The target is cytidine deaminase, an enzyme that converts cytidine to uridine.

Target sequence: MTIESQLLEMLKQAAKDVSKNAYCRYSDFPVGAAVCGGSGKIYTGCNVENVSFGLTMCAERSAIFSAIAAGEKTIQAVVIFTPTESLTPPCGACRQVISEFGDDVQIVSFSNLNCSGPQSIQELLPSAFGTLNHSE

The starting design is an 88-residue helical minibinder: GEVERILRRIRRIPFADQRRDLAAGLVLRYLREGRPELADRLAEAFAADEGDPGEAERVRRLAEVFAYMIHPEQIIRMALKRLRELAQ

Co-folded model of the target and the binder:
Amino acid sequence: MTIESQLLEMLKQAAKDVSKNAYCRYSDFPVGAAVCGGSGKIYTGCNVENVSFGLTMCAERSAIFSAIAAGEKTIQAVVIFTPTESLTPPCGACRQVISEFGDDVQIVSFSNLNCSGPQSIQELLPSAFGTLNHSE
Amino acid sequence: GEVERILRRIRRIPFADQRRDLAAGLVLRYLREGRPELADRLAEAFAADEGDPGEAERVRRLAEVFAYMIHPEQIIRMALKRLRELAQ
Repeated sequence: MTIESQLLEMLKQAAKDVSKNAYCRYSDFPVGAAVCGGSGKIYTGCNVENVSFGLTMCAERSAIFSAIAAGEKTIQAVVIFTPTESLTPPCGACRQVISEFGDDVQIVSFSNLNCSGPQSIQELLPSAFGTLNHSE
Repeated sequence: GEVERILRRIRRIPFADQRRDLAAGLVLRYLREGRPELADRLAEAFAADEGDPGEAERVRRLAEVFAYMIHPEQIIRMALKRLRELAQ
């Protein structure tokens, strides 16, 4: 499944806008994320850091949790923005969380200079925990 | 050397959990740079400083957890910024 161009541009703008709200005093590394729920509605989130590093919350999960709290049952797309030259793909935990809400979730990472082509969550996490329960 | 300078800065942190977090972030940095021998040196030297040989394994495990749970670049940037602040 491919992301429609107009939807992708809306998601990119939303991710970029929300990144300005990042709580990133410990890294100066703002990240924004925008997700499209199954309904077609857009939700956003940014990274929220903590002095205890393990309590840091990634932008992607923040956006997904907002979508679920609003009543979405599935996620169609996730767009991630960093104001850097290089791209920031989702971390392992975020890939696992994304895979919980759709088999073919489309993921795009972009920065000030670069944009990835869309990738399926299947390409990024082919052995998600949910698939560990294969029938015998 | 570099590991010794890192440990001098880590010692300035009064809270053990924050010391371990910083050590783990810097271990992750070395692993991501393809320098596992420095990652091992840092983990072992940190454990010696803490007076607990088991800390070396805990720091290595924590670096693995960090790499999974959070963008590795973000953790590394947090660790490096903290290290710079401790130098000033």

The site on the target combines loops and helices. It offers the aromatic rings of Tyr26, Phe29 and Phe53, the acidic groups of Asp28 and Glu49, and accessible backbone at Gly92 and Ala93. All structures and binding outcomes here are predictions, with no experimental measurements behind them.

## Step 1: M69F

Predicted affinity is higher with M69F. Like the methionine before it, binder Phe69 in helix 4 rests on target Ala93 and makes a backbone hydrogen bond to target Arg61. Nearby, binder Phe66 gains contact with target Gly54. A rigid ring may seat this helix better than a flexible chain does. This design becomes the current lead.

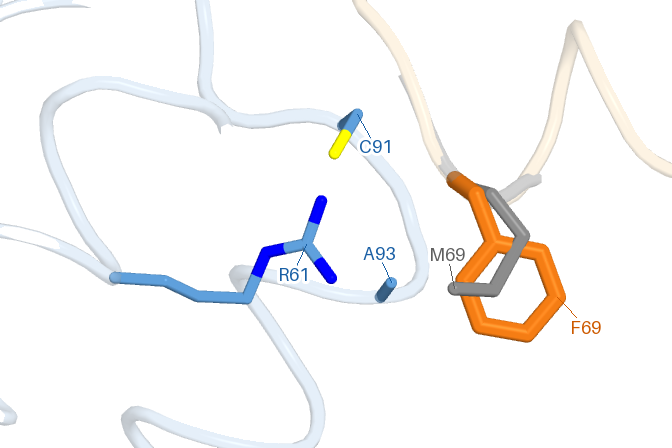
M69F beside target Arg61, Cys91 and Ala93, with the old side chain gray, the new one orange and target residues blue. In every panel, a dashed line is a polar contact in that particular model; only those that persist from model to model count as bonds in the text.

## Step 2: H71P

H71P brings a predicted gain and is kept. The position lies in the binder loop between helices 4 and 5, where both histidine and proline touch target Thr88. Proline restricts backbone rotation, so it may help hold the loop in its bound shape.

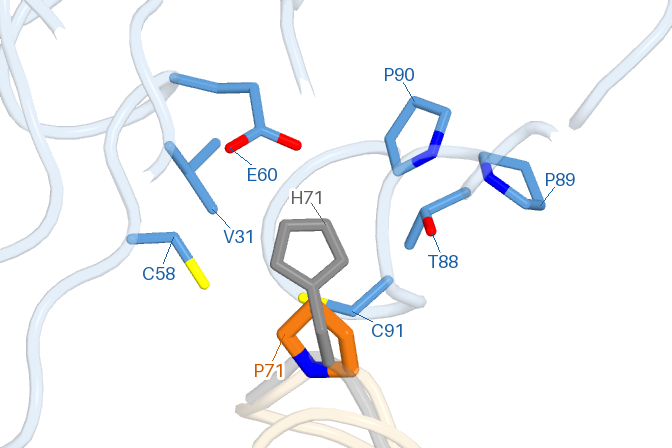
H71P among target residues including Cys58, Thr88, Pro89 and Cys91.

## Step 3: G25A/R61A

Together, G25A/R61A are predicted to stabilize the complex, and both join the current lead. In binder helix 2, Ala25 reaches target Phe53, where glycine had no lasting contact. Binder position 61 has no steady contact before or after. The new methyl contact could help, as could alanine's preference for helices, but the two contributions cannot be separated.

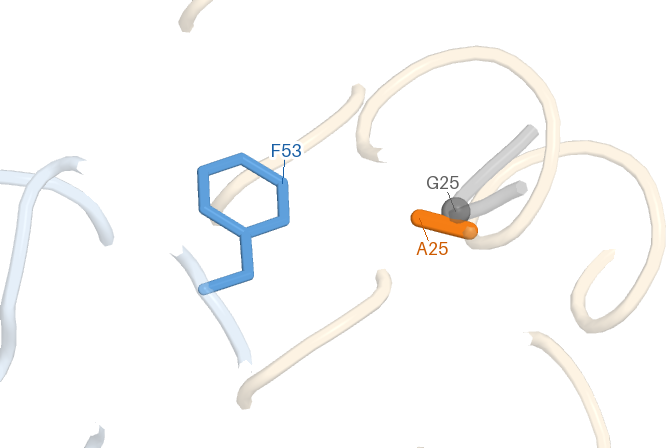
G25A next to target Phe53.

## Step 4: D21L/M78K

D21L/M78K causes a large predicted loss. In the current lead, binder Asp21 touches target Phe53 and hydrogen-bonds to its backbone, while binder Met78 in helix 5 lies against target Tyr26, Ser27, Glu49 and Phe53. The mutant cannot be placed reliably on the target, so its contacts are unknown. Leucine's side chain cannot hydrogen-bond, and lysine brings charge among aromatic rings; either could be costly.

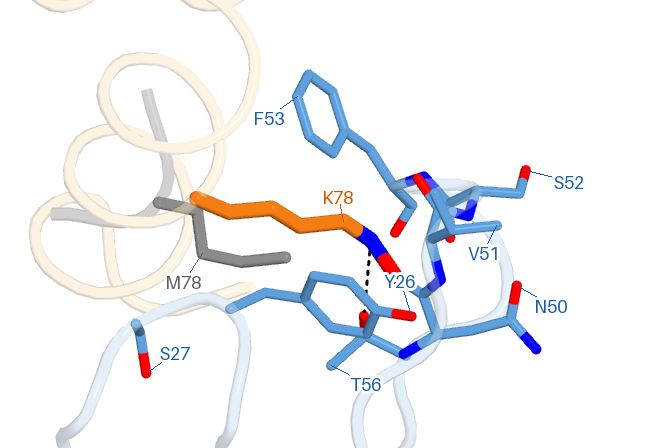
M78K with nearby target residues including Tyr26, Ser27, Phe53 and Thr56.

## Step 5: F66R

With F66R, the design is predicted to bind more weakly. Binder Arg66 still meets target Phe53 and Gly54, but binder Ala25 and Ile75 both lose contact with Phe53. A flexible, charged side chain probably disturbs the nonpolar cluster around that ring, so the current lead keeps Phe66.

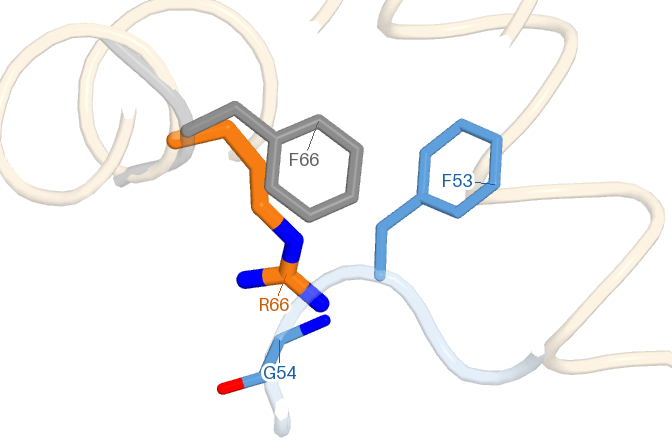
F66R beside target Phe53 and Gly54.

## Step 6: I70A

Predicted affinity is much lower with I70A. Binder Ile70 extends from the loop onto target Thr56, whereas alanine only grazes target Cys58 and Cys91. The shorter side chain likely leaves unfilled space at the interface.

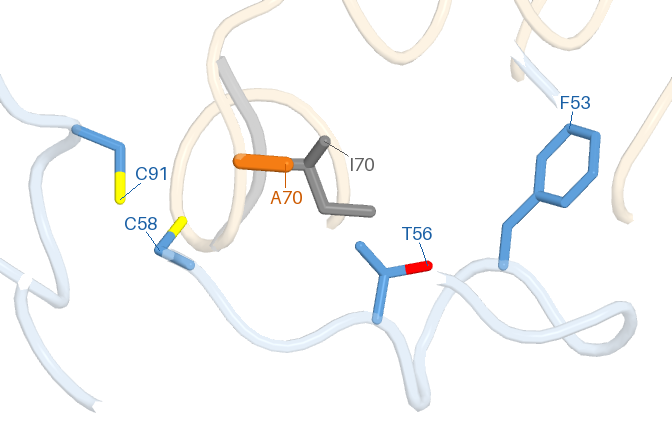
I70A with target Phe53, Thr56, Cys58 and Cys91.

## Step 7: M78Y/K81R

M78Y/K81R is computed to be unfavorable. Binder Tyr78 keeps methionine's partners except target Glu49. Binder Arg81 touches target Ser27 and Asp28, but lacks lysine's salt bridge to Asp28 and its hydrogen bond to the backbone of target Arg25. Packing around target Phe53 also thins overall. Either mutation may be responsible, though the contacts show that preserving a charge need not preserve a salt bridge.

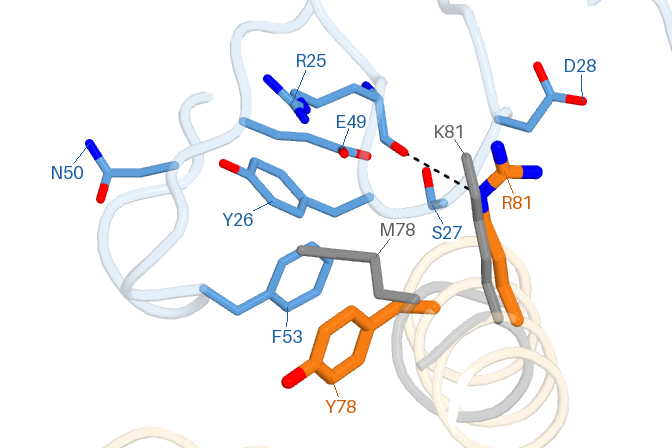
M78Y/K81R near target Arg25, Tyr26, Ser27, Asp28, Glu49 and Phe53.

## Step 8: I75Y

I75Y is predicted to destabilize the complex greatly. From binder helix 5, tyrosine contacts target Phe53 as isoleucine does. However, binder Ala25 loses that ring, while binder Pro71 gains contact with target Cys91. The bulkier side chain may crowd the cluster around Phe53 and shift the binder.

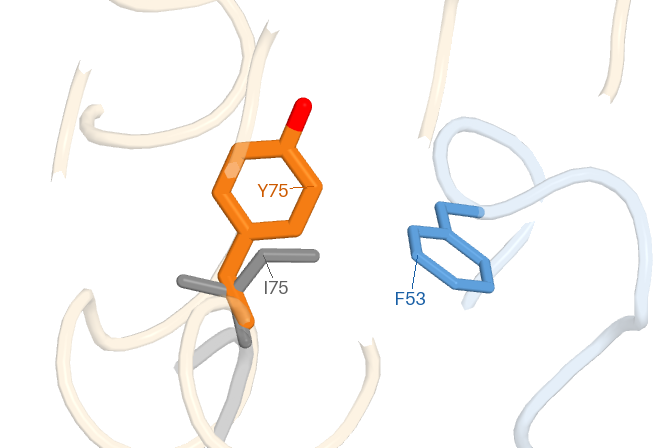
I75Y against target Phe53.

## Step 9: D21T/Q74H

A large predicted loss follows D21T/Q74H. In the current lead, binder Gln74 lies on target Phe29 and hydrogen-bonds to target Glu49, and binder Asp21 bonds to the backbone of target Phe53. No dependable bound arrangement emerges for the mutant. Both replacements are polar, but their shapes may not reproduce those hydrogen bonds.

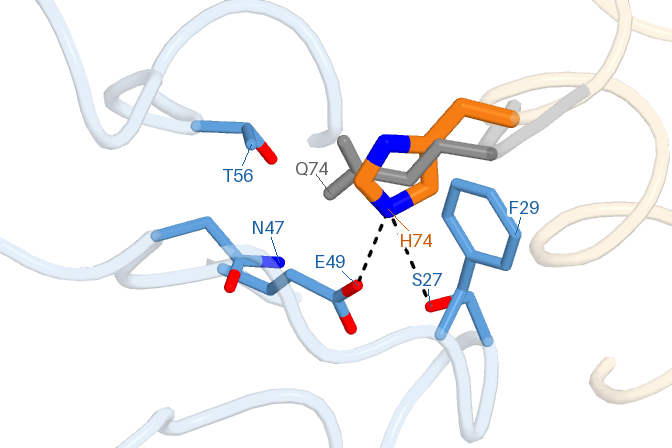
Q74H with target Ser27, Phe29, Asn47, Glu49 and Thr56.

## Step 10: Y68W/A79N

Y68W/A79N is computed to be strongly unfavorable. Binder Tyr68 forms backbone-to-backbone hydrogen bonds with target Gly92 and Ala93; tryptophan touches both but keeps only the bond to Ala93. Binder Asn79 loses alanine's faint contact with target Phe53, and binder Ile70 moves from target Thr56 to Phe53. The larger ring may displace the backbone, or asparagine may weaken helix 5.

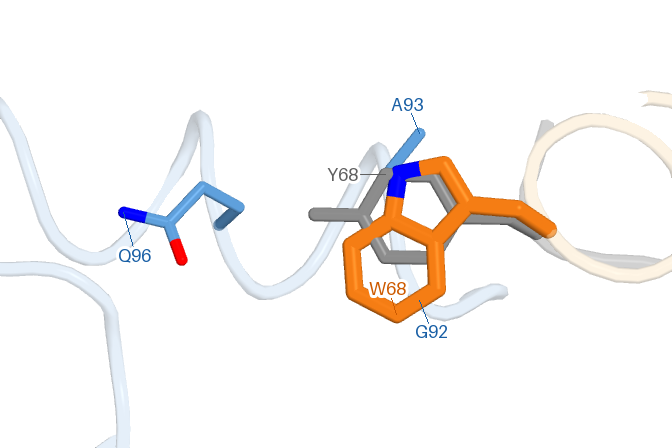
Y68W beside target Gly92, Ala93 and Gln96.

## Step 11: M78K

On its own, M78K gives much lower predicted affinity. Binder Lys78 retains all of methionine's partners and adds hydrogen bonds to target Thr56 and the backbone of target Asn50, so the contacts alone do not explain the result. Stripping water from a charged group plausibly costs more than these bonds repay. This mutation could account for much of the loss in step 4.

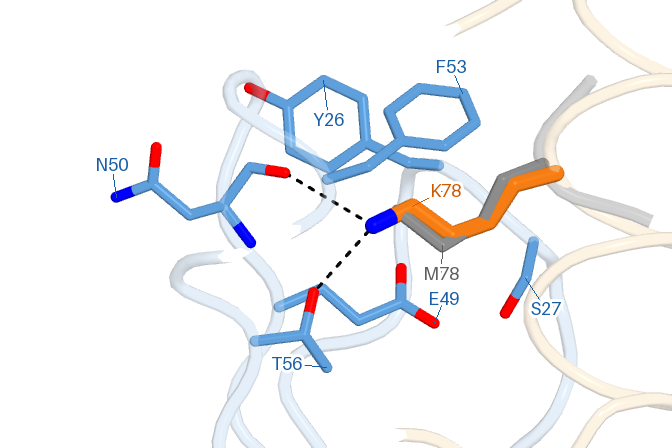
M78K among target Tyr26, Ser27, Glu49, Asn50, Phe53 and Thr56.

## Step 12: I75V

I75V leaves predicted affinity essentially unchanged. Binder Val75 is a carbon shorter than isoleucine yet still reaches target Phe53. Set beside the tyrosine result, this suggests that the position suits a compact, branched, nonpolar side chain. The current lead retains Ile75.

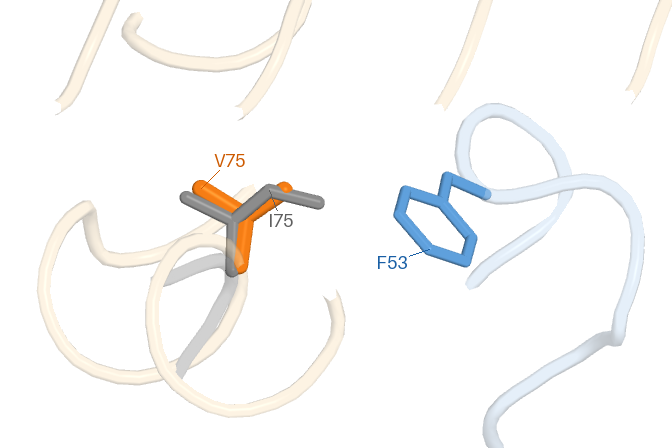
I75V next to target Phe53.

## Step 13: R77Y/A79L

The R77Y/A79L design is predicted to bind far more weakly. Binder Tyr77 keeps arginine's contacts with target Ser27 and Phe29, and binder Leu79, like alanine, only brushes target Phe53. Elsewhere, binder Gln18 reaches target Val51, and binder Leu22 replaces Ala25 against Phe53. These changes suggest that helix 2 shifts, but they do not reveal which mutation is responsible.

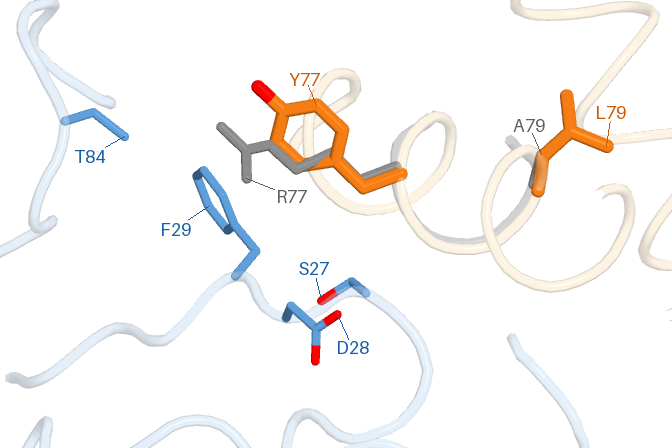
R77Y/A79L with target Ser27, Asp28, Phe29 and Thr84.

## Step 14: F69Y

F69Y is computed to be about neutral. Binder Tyr69 preserves the backbone hydrogen bond to target Arg61 and the contact with target Ala93. The added hydroxyl seems to be tolerated without finding a partner, and Phe69 stays in the current lead.

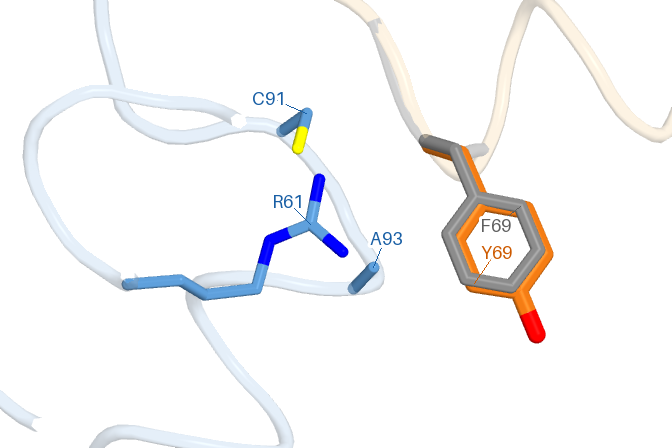
F69Y beside target Arg61, Cys91 and Ala93.

## Step 15: D21S/Y68F

D21S/Y68F produces a large predicted loss. Binder Ser21 still touches target Phe53 but no longer hydrogen-bonds to its backbone. Binder Phe68 keeps the backbone bonds to target Gly92 and Ala93 and adds contact with target Phe129. The missing Asp21 bond is a plausible cause, although removing the tyrosine hydroxyl may also matter.

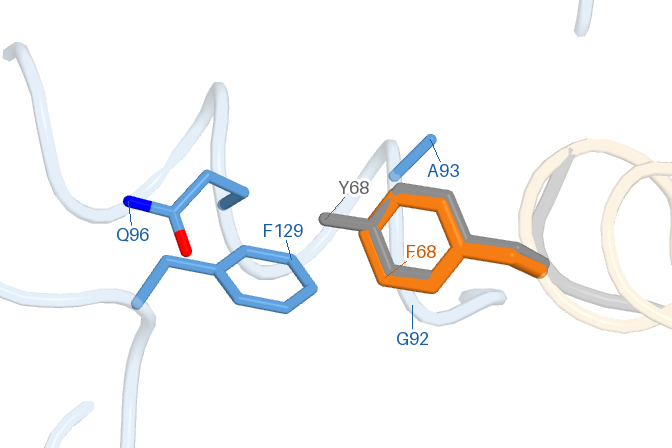
Y68F with target Gly92, Ala93, Gln96 and Phe129.

## Step 16: K81H

Predicted affinity is lower with K81H. Binder His81 leans on target Tyr26, giving up the salt bridge to target Asp28 and the bond to the backbone of target Arg25. Histidine is shorter than lysine and mostly uncharged, which probably accounts for this. A new hydrogen bond from binder Arg77 to the Asp28 backbone apparently does not compensate.

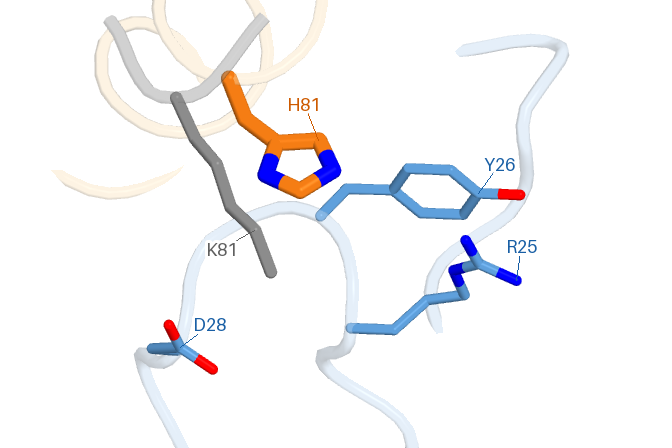
K81H near target Arg25, Tyr26 and Asp28.

## Step 17: I70S/M78F

I70S/M78F is predicted to destabilize the complex severely. Binder Ser70 loses target Thr56 and only skims target Phe53 and Cys91, while binder Phe78 loses target Glu49. Despite some new contacts elsewhere, binder Asp21 and Ala25 no longer pack against Phe53, and binder Phe69 loses its hydrogen bond to target Arg61. Step 6 suggests that shrinking residue 70 could be enough, but the ring at 78 may contribute.

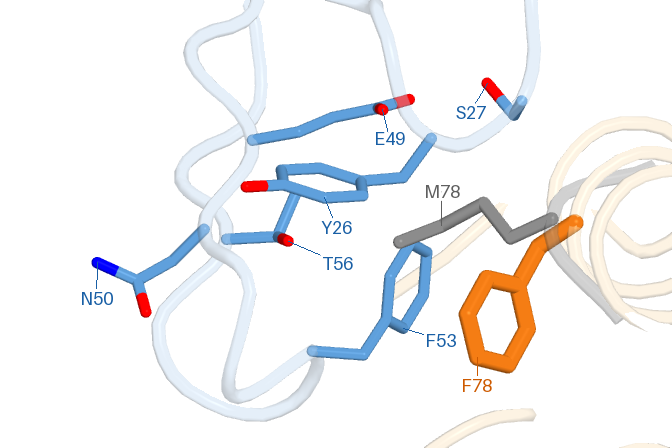
M78F among target Tyr26, Ser27, Glu49, Asn50, Phe53 and Thr56.

## The resulting design

The best design is the one from step 3, carrying G25A/R61A/M69F/H71P. Its predicted affinity is much higher than that of the starting design, and its interface is modelled with confidence.

Final sequence: GEVERILRRIRRIPFADQRRDLAAALVLRYLREGRPELADRLAEAFAADEGDPGEAERVRALAEVFAYFIPPEQIIRMALKRLRELAQ

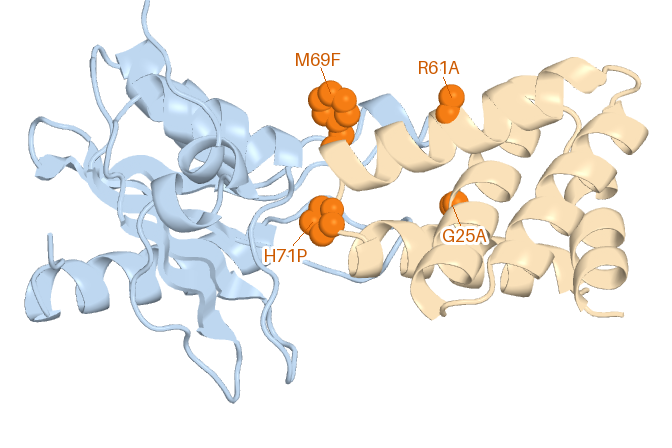
The whole final complex, with the target pale blue, the binder pale orange and side chains that differ from the start as orange spheres.

The predictions favor a close-fitting, largely nonpolar cluster around target Phe53. The binder supplies it with alanine at 25, phenylalanine at 66, isoleucine or valine at 75, and flexible, uncharged methionine at 78. At the end of binder helix 4 and in the following loop, they favor phenylalanine or tyrosine at 69, the nonpolar bulk of isoleucine at 70, and proline at 71.

Among polar contacts, the predictions favor binder Lys81 paired with target Asp28. They also support keeping the hydrogen bonds from binder Asp21 to the target Phe53 backbone, from binder Gln74 to target Glu49, and from the binder Tyr68 backbone to target Gly92 and Ala93, although these positions change only alongside other mutations.

The changes to avoid, by these predictions, are a positive charge at binder position 66 or 78, a large ring at 75, a small side chain at 70, and loss of the salt bridge at 81. Extra contacts bring no assured gain when a side chain's size or charge does not suit its surroundings.